# Shaping a minibinder for a methyltransferase surface

A tyrosine flanked by methionines marks the site studied here on 3-demethylubiquinone-9 3-methyltransferase from Tissierellia. A 65-residue minibinder lays two helices against this surface. Each effect described comes from evaluating a modelled interface, so structures and outcomes alike are computed, not measured.

Target sequence: MTQMLEVFVEFDGNAKDAFAFYREVFDTDAPQLMRVKDAPAEGTAGMDPEAVMYGSVAIGKTHLMGSDNFTGDYAAPRGMYLSWGSTDADEVDAVWQAFIEAGSTVEMDLGETFWSKKYGILRDPYGIGWMLSLYSPEDAQ

Starting binder: SEELIKKAIPVLIMGYFKVVEKAKNSDDEKKRKQAKRYLPLIRGLLYMIMSEEEADKIIEELENR

Co-folded model of the target and the binder:
């Protein structure tokens, strides 16, 4: 491997829950989390022990990395979306439904477009925008 | 694990510098105190993967920037 692009995002104190959600929705291996309580106790007074200093989950071939914001200046990502897809239409439906049940805001209903038989856009409760797609067999190659 | 600690340290250092920069541009004493909270966390993680002498030198360099 000579190059790799990865994604890092901040969360608003809820990174632990976000990673658990992504693990469940995408059926991933357990996320790797370094939380405040995993650091030596010196200097951690007054911090939420469950706050995430670094987290990572592998979704397909890509790692989604993140941390909680510790500076009090959290802002949700804007003008950026994570694009996920599968060649399995039932998986796309299940993932979409899981995002809906978690309380996501729909930006484009899951439906047919000229480029995909199933395509939808939403923003999840953790602040991340997603494009969710059914891929063609050629996309899987 | 040591690999996870090595990934967390740069994130904390970046957070430290973000808060230090904002503290320079603000009268908010709370933000200055928040910056100092990052250093013990960074030091603690460094102690887990290197000698205390090496770790303390890194912390001193962070404090001097």
């Amino acid at each position: 491997m000579t190059q790799m692009l990865e994604v890092f995002v901040e969360f608003d104190g809820n990174a632990k829950d976000a990673f658990a959600f992504y693990r469940e929705v995408f059926d991933t291996d357990a996320p790797q989390l370094m939380r405040v309580k995993d650091a030596p106790a010196e200097g951690t007074a007054g911090m939420d022990p469950e706050a995430v200093m670094y987290g990572s989950v592998a979704i397909g071939k890509t790692h989604l990395m993140g941390s909680d914001n510790f500076t009090g200046d959290y802002a949700a990502p804007r003008g950026m979306y994570l694009s996920w897809g599968s060649t399995d239409a039932d998986e796309v439906d299940a993932v979409w439904q899981a995002f809906i049940e978690a309380g996501s805001t729909v930006e484009m209903d899951l439906g047919e477009t000229f480029w995909s038989k199933k395509y939808g856009i939403l923003r999840d409760p953790y602040g991340i925008g997603w494009m969710l797609s059914l891929y063609s067999p050629e996309d899987a190659q | 694990s040591e690999e996870l600690i090595k990934k967390a340290i740069p994130v904390l250092i970046m957070g430290y510098f973000k808060v230090v920069e904002k503290a320079k541009n603000s009268d908010d004493e709370k933000k200055r105190k928040q910056a100092k909270r990052y250093l013990p966390l960074i030091r603690g993680l460094l102690y887990m993967i290197m000698s205390e002498e090496e770790a303390d030198k890194i912390i001193e360099e962070l404090e001097n920037r």

Substitutions are always in the binder. Each variant is built on and compared with the template, the best design so far.

## The strand face around target Y54

Is the L4→F/L41→I variant predicted to bind more strongly than the template? No, more weakly. Binder L4, in helix 1, rests on target Q32, M34 and Y54, while L41, in helix 2, meets target M47 and M53. A ring or a β-branched side chain may fit these spots less well, but the variant cannot be placed reliably, so the cause is unclear.

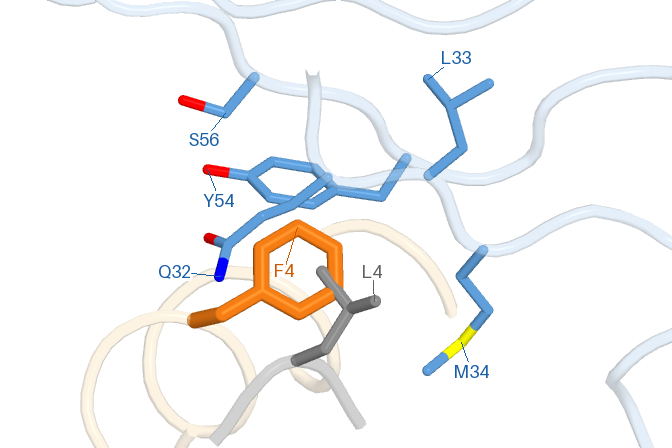
L4→F near target Q32, M34 and Y54, with the old side chain gray, the new one orange and target residues blue. Only one of the repeated predictions is pictured each time, with dashes for its possible hydrogen bonds; the discussion ignores those that don't recur across predictions.

Would you expect K7→R/G15→L to destabilise the complex? No, it is likely stabilised by a wide margin. In helix 1, K7 touches only target Y54. Arginine keeps that contact, reaches target M65, forms a salt bridge with E6 and hydrogen-bonds to H63. G15 only grazes target T71, whereas leucine lies against the hydrophobic M53 and F70. The pose shifts, and either substitution could drive the gain. This variant becomes the template.

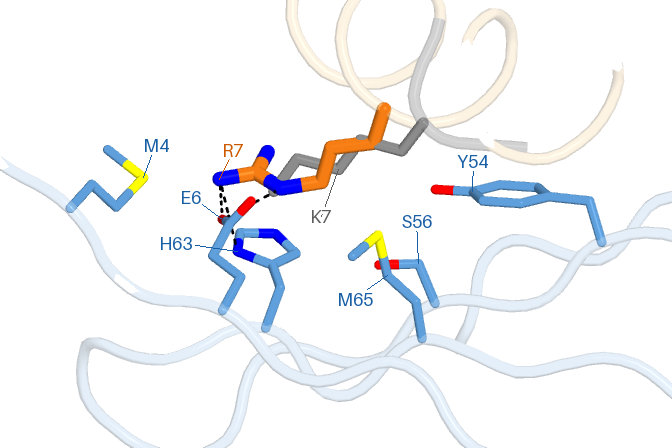
K7→R near target E6, Y54, H63 and M65, with the old binder laid onto the new pose.

## Helix 2 and the surrounding contacts

Is L41→V/L45→Y predicted to make a stronger or weaker binder? Neither, it is about on par with the template, which stays. In helix 2, the shorter V41 gives up target A39, A41 and T44 but touches M47. Y45 keeps leucine's contacts and adds hydrogen bonds to the target backbone at R35 and A39. Gains and losses may cancel.

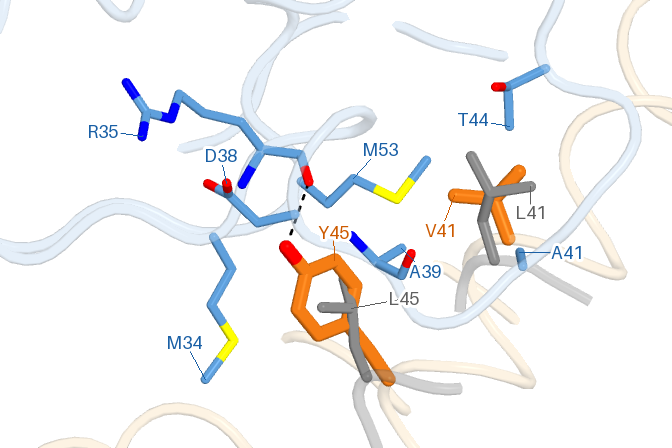
L41→V and L45→Y near target M34, R35, A39 and M53.

Does the R7→F/L12→I variant retain less predicted affinity than the template? Yes, far less. F7 touches target M4 and H63, but its ring cannot replace arginine's salt bridge or hydrogen bond, and the Y54 and M65 contacts go too. Position 12, also in helix 1, stays marginal with either side chain. The lost arginine contacts are the likelier explanation.

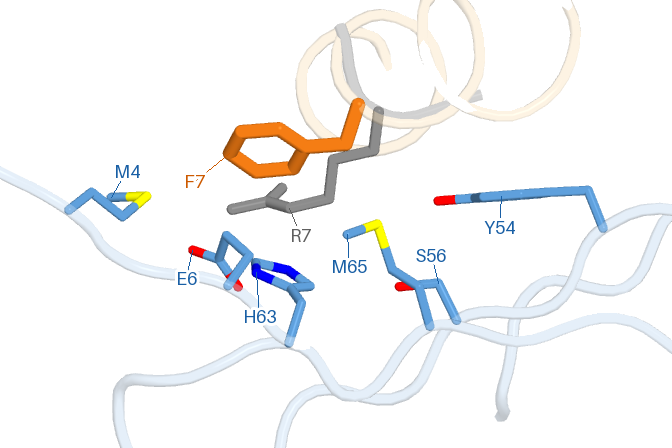
R7→F near target M4, E6, Y54 and H63.

Would Y38→R/G44→W strengthen the binder's modelled grip? No, it weakens it greatly. In helix 2, Y38 lies against target M47 and F70, and G44 skims P40. Charge beside a hydrophobic patch or bulk in glycine's place could be costly, but no dependable pose emerges to distinguish them.

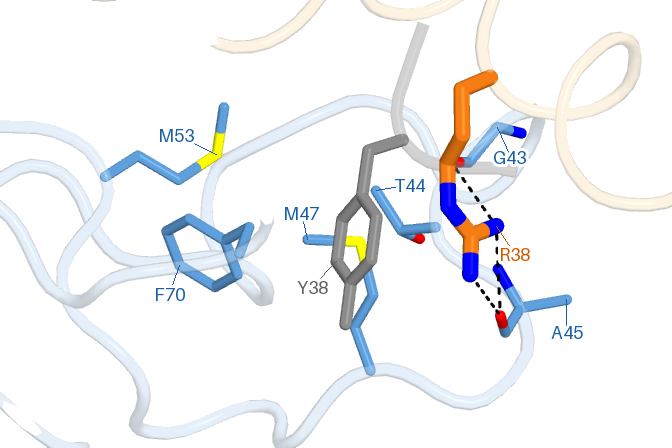
Y38→R near target M47, M53 and F70.

Is the I42→F/L45→V variant predicted to bind more strongly than the template? No, far more weakly. In helix 2, F42 adds target F70 to isoleucine's M53 contact. V45, however, keeps only M53, losing target M34, D38 and A39, and binder R7 loses its packing against target E6 and M65. Valine may be too short here, or the ring may displace the binder.

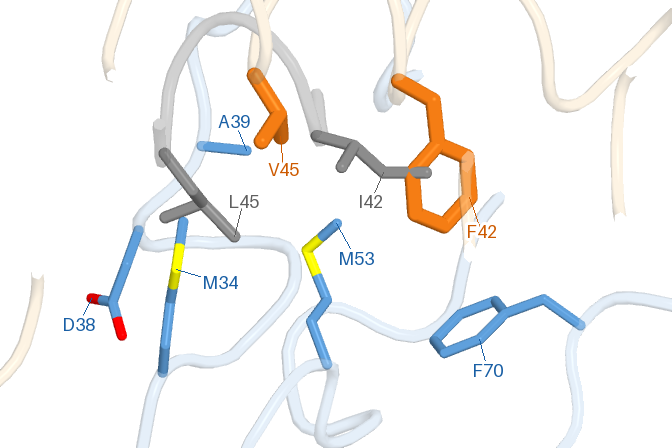
I42→F and L45→V near target M34, A39, M53 and F70.

Would you expect L4→P/R37→L to destabilise the complex? Yes, it is likely destabilised. Proline, early in helix 1, loses target M34 and only brushes Q32 and Y54. L37, in helix 2, still meets target M47 but cannot donate arginine's hydrogen bonds to the backbone of G43 and A45. Either loss could matter.

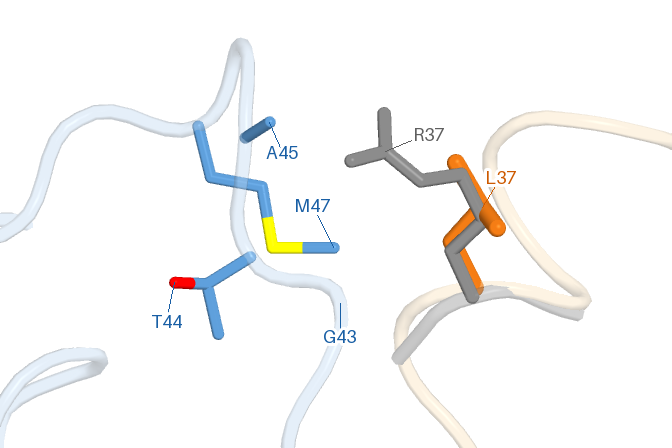
R37→L near target G43, A45 and M47.

Is A8→M/L45→Y predicted to make a stronger or weaker binder? Weaker. M8, in helix 1, reaches the same target M34 and Y54 as alanine. Y45 again bonds to the target backbone, while binder I49 loses target M34. Because Y45 also appears in an evenly matched variant, crowding at position 8 is a reasonable but unproven suspect.

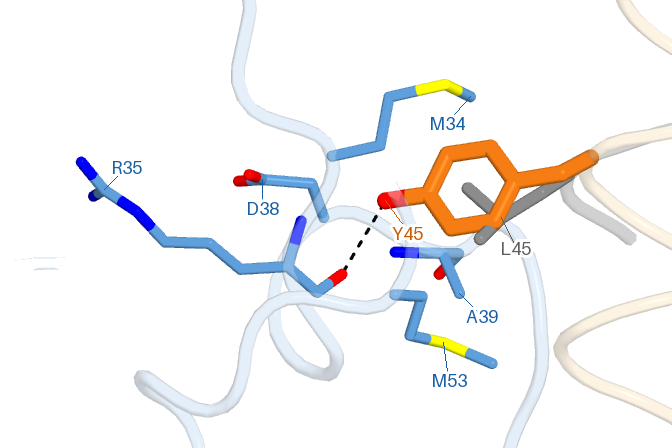
L45→Y near target M34, R35 and A39.

Does the Y38→L/M48→Y variant retain less predicted affinity than the template? Yes, much less. In helix 2, L38 still reaches target M47 and F70, though with a smaller side chain, while Y48 loses methionine's hold on target P40. Binder R37 also loses its bond to target G43, and L41 its contact with V36, suggesting that the helix sits less snugly.

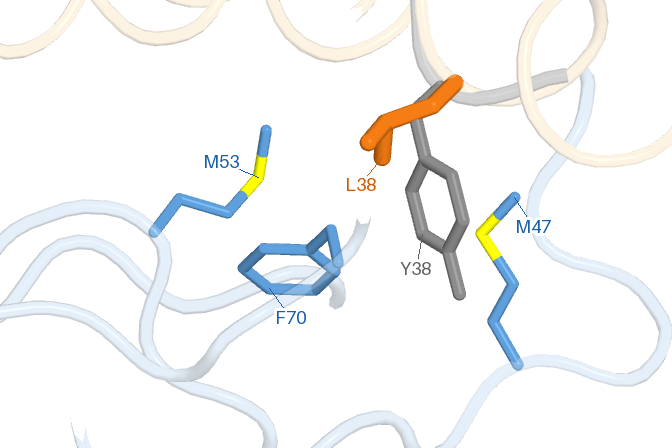
Y38→L near target M47, M53 and F70.

## Helix 1 and the target's loop at P40

Would L4→F/L12→F strengthen the binder's modelled grip? No, it weakens it sharply. F4 keeps leucine's partners, and F12 presses on target M34 and Y54, which L12 scarcely reaches. Yet binder A8 loses target M34, and L15 loses M53 and F70. The rings may prop helix 1 away from the surface.

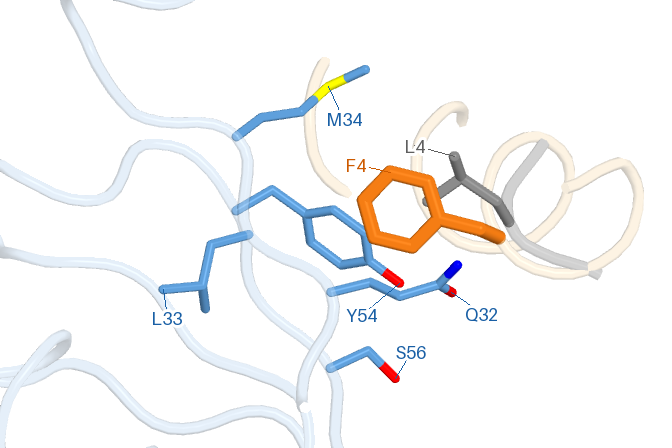
L4→F near target Q32, M34 and Y54.

Is the L12→F/K18→H variant predicted to bind more strongly than the template? No, far more weakly. In helix 1, a ring again replaces L12, and histidine, shorter and mostly uncharged, is a poor substitute in K18's salt bridge with target E10. The variant's placement is too uncertain to show which matters more.

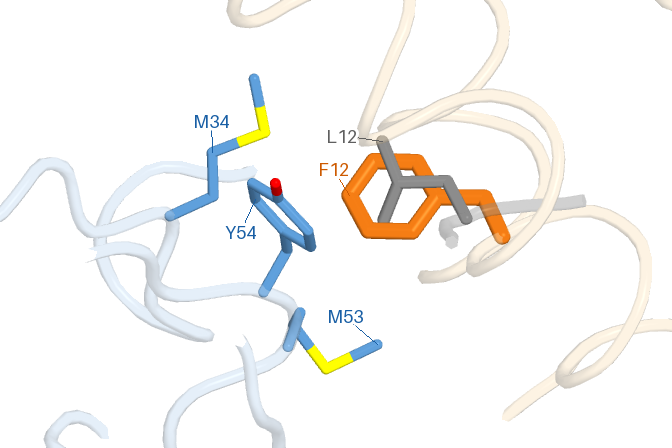
L12→F near target M34, M53 and Y54.

Would you expect S1→Q/G44→L to destabilise the complex? Yes, it is likely destabilised. At the binder's N-terminus, Q1 loses serine's faint contact with target Q32. In helix 2, L44 meets target P40 and A41 where glycine hardly touches, but binder M48 loses P40. The added bulk may displace an existing contact.

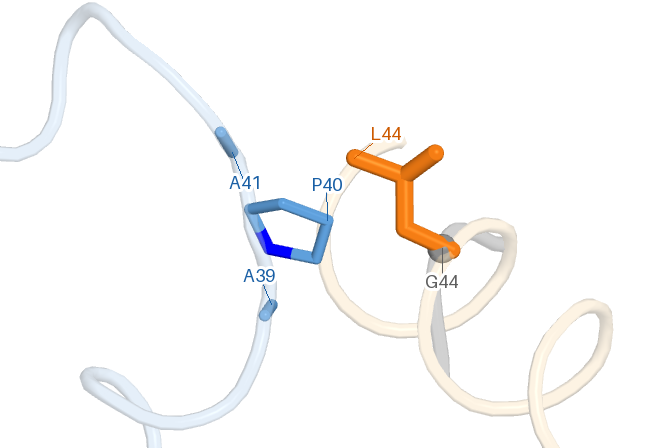
G44→L near target A39, P40 and A41.

Is R7→V/R37→L predicted to make a stronger or weaker binder? Much weaker. Neither replacement can make arginine's polar bonds, to target E6 and H63 from helix 1 or to the G43 and A45 backbone from helix 2. Losing both anchors is a plausible cause, though the modelling settles on no trustworthy arrangement.

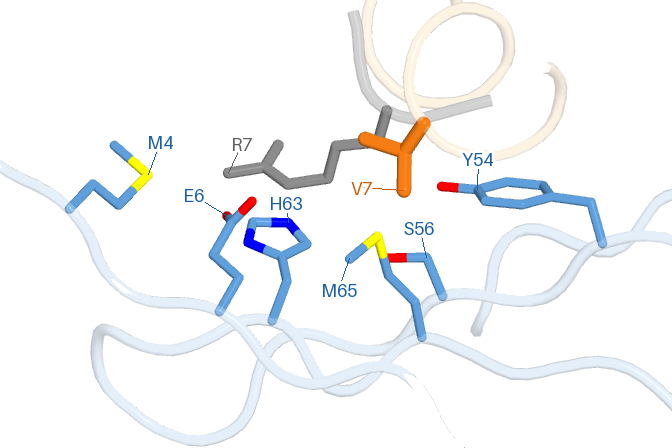
R7→V near target E6, Y54 and H63, with the variant laid onto the earlier design's pose.

Does the R7→E/L15→F variant retain less predicted affinity than the template? Yes, far less. Both sites are in helix 1. Glutamate puts a negative charge where arginine pairs with target E6, and phenylalanine enlarges the side chain facing target M53 and F70. Repulsion and crowding are only possibilities, since the pose is unresolved.

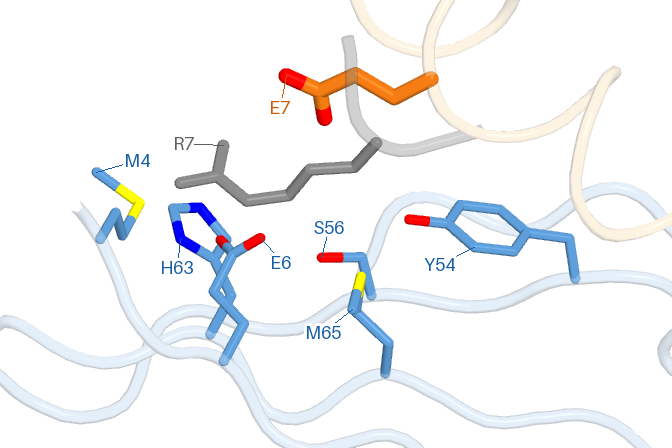
R7→E near target E6, Y54, H63 and M65.

Would A8→L/M48→I strengthen the binder's modelled grip? No, it weakens it greatly. L8 in helix 1 keeps target M34 and Y54, and I48 in helix 2 keeps P40, while binder I49 loses target M34. These contacts hardly explain so large a drop, although both variants that enlarge A8 fare worse, hinting at limited room.

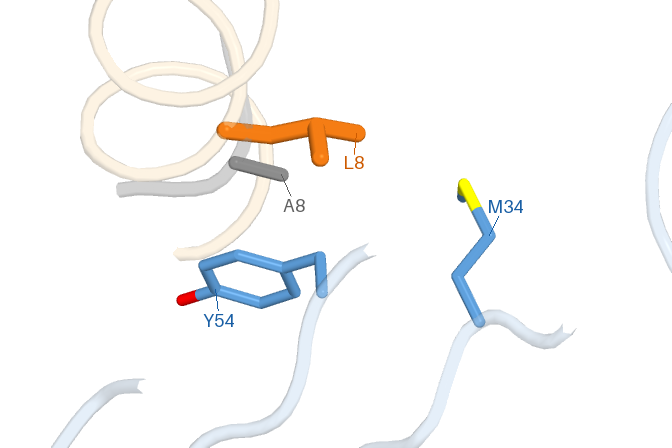
A8→L near target M34 and Y54.

## The edges of the interface

Is the K6→R/M14→R variant predicted to bind more strongly than the template? Yes, more strongly. In helix 1, K6 has no lasting target contact, whereas R6 forms a salt bridge with target E6. R14 preserves methionine's contact with target F8 and adds a salt bridge with E10. Binder L12 also settles against target M53. Arginine's long stem and charged tip seem to suit this acidic edge, though the credit cannot be divided. This variant becomes the template.

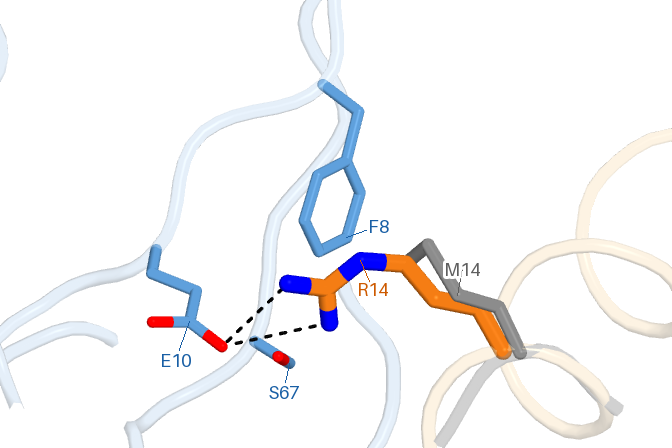
M14→R near target F8, E10 and S67.

Would you expect E29→P/M48→L to destabilise the complex? No, its stability likely stays the same, and the template is kept. In helix 2, position 29 makes no consistent target contact before or after, and leucine meets target P40 as methionine does. Preserved hydrophobic contact probably explains the tie.

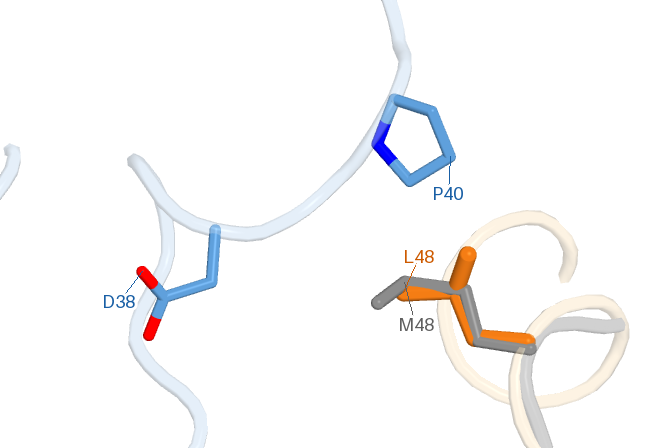
M48→L near target D38 and P40.

## What the target wants

The best design carries K6→R/K7→R/M14→R/G15→L and is predicted to bind far better than the start, with a confidently modelled interface.

Final binder: SEELIRRAIPVLIRLYFKVVEKAKNSDDEKKRKQAKRYLPLIRGLLYMIMSEEEADKIIEELENR

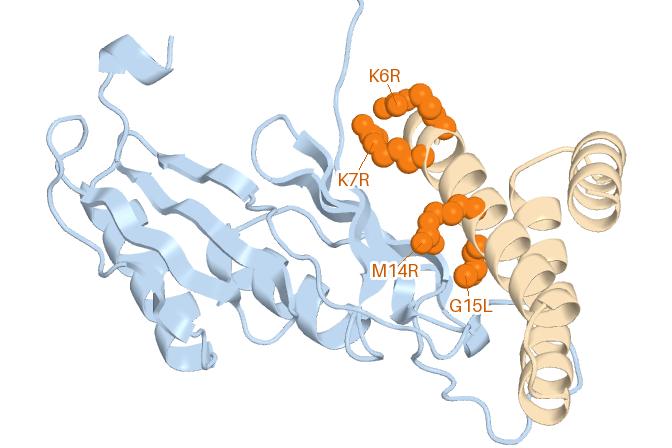
The final complex, with the target pale blue, the binder pale orange and side chains that differ from the start as orange spheres.

The predictions favor a hydrophobic core bordered by arginines. Binder R6, R7 and R14 pair with target E6 and E10, with R7 also bonding to H63, while R37 bonds to the target's loop backbone. In the core, binder L4, A8, V11 and L12 cover target Y54, and L15 and Y38 meet F70. Binder L41, I42 and L45 gather around target M53, and methionine or leucine at 48 suits target P40.

Because substitutions come in pairs, individual preferences remain inferences. The predictions argue against replacing R7 or R37, enlarging A8 or G44, and placing phenylalanine at 4 or 12. They favor side chains that add contacts while leaving the neighbouring ones in place.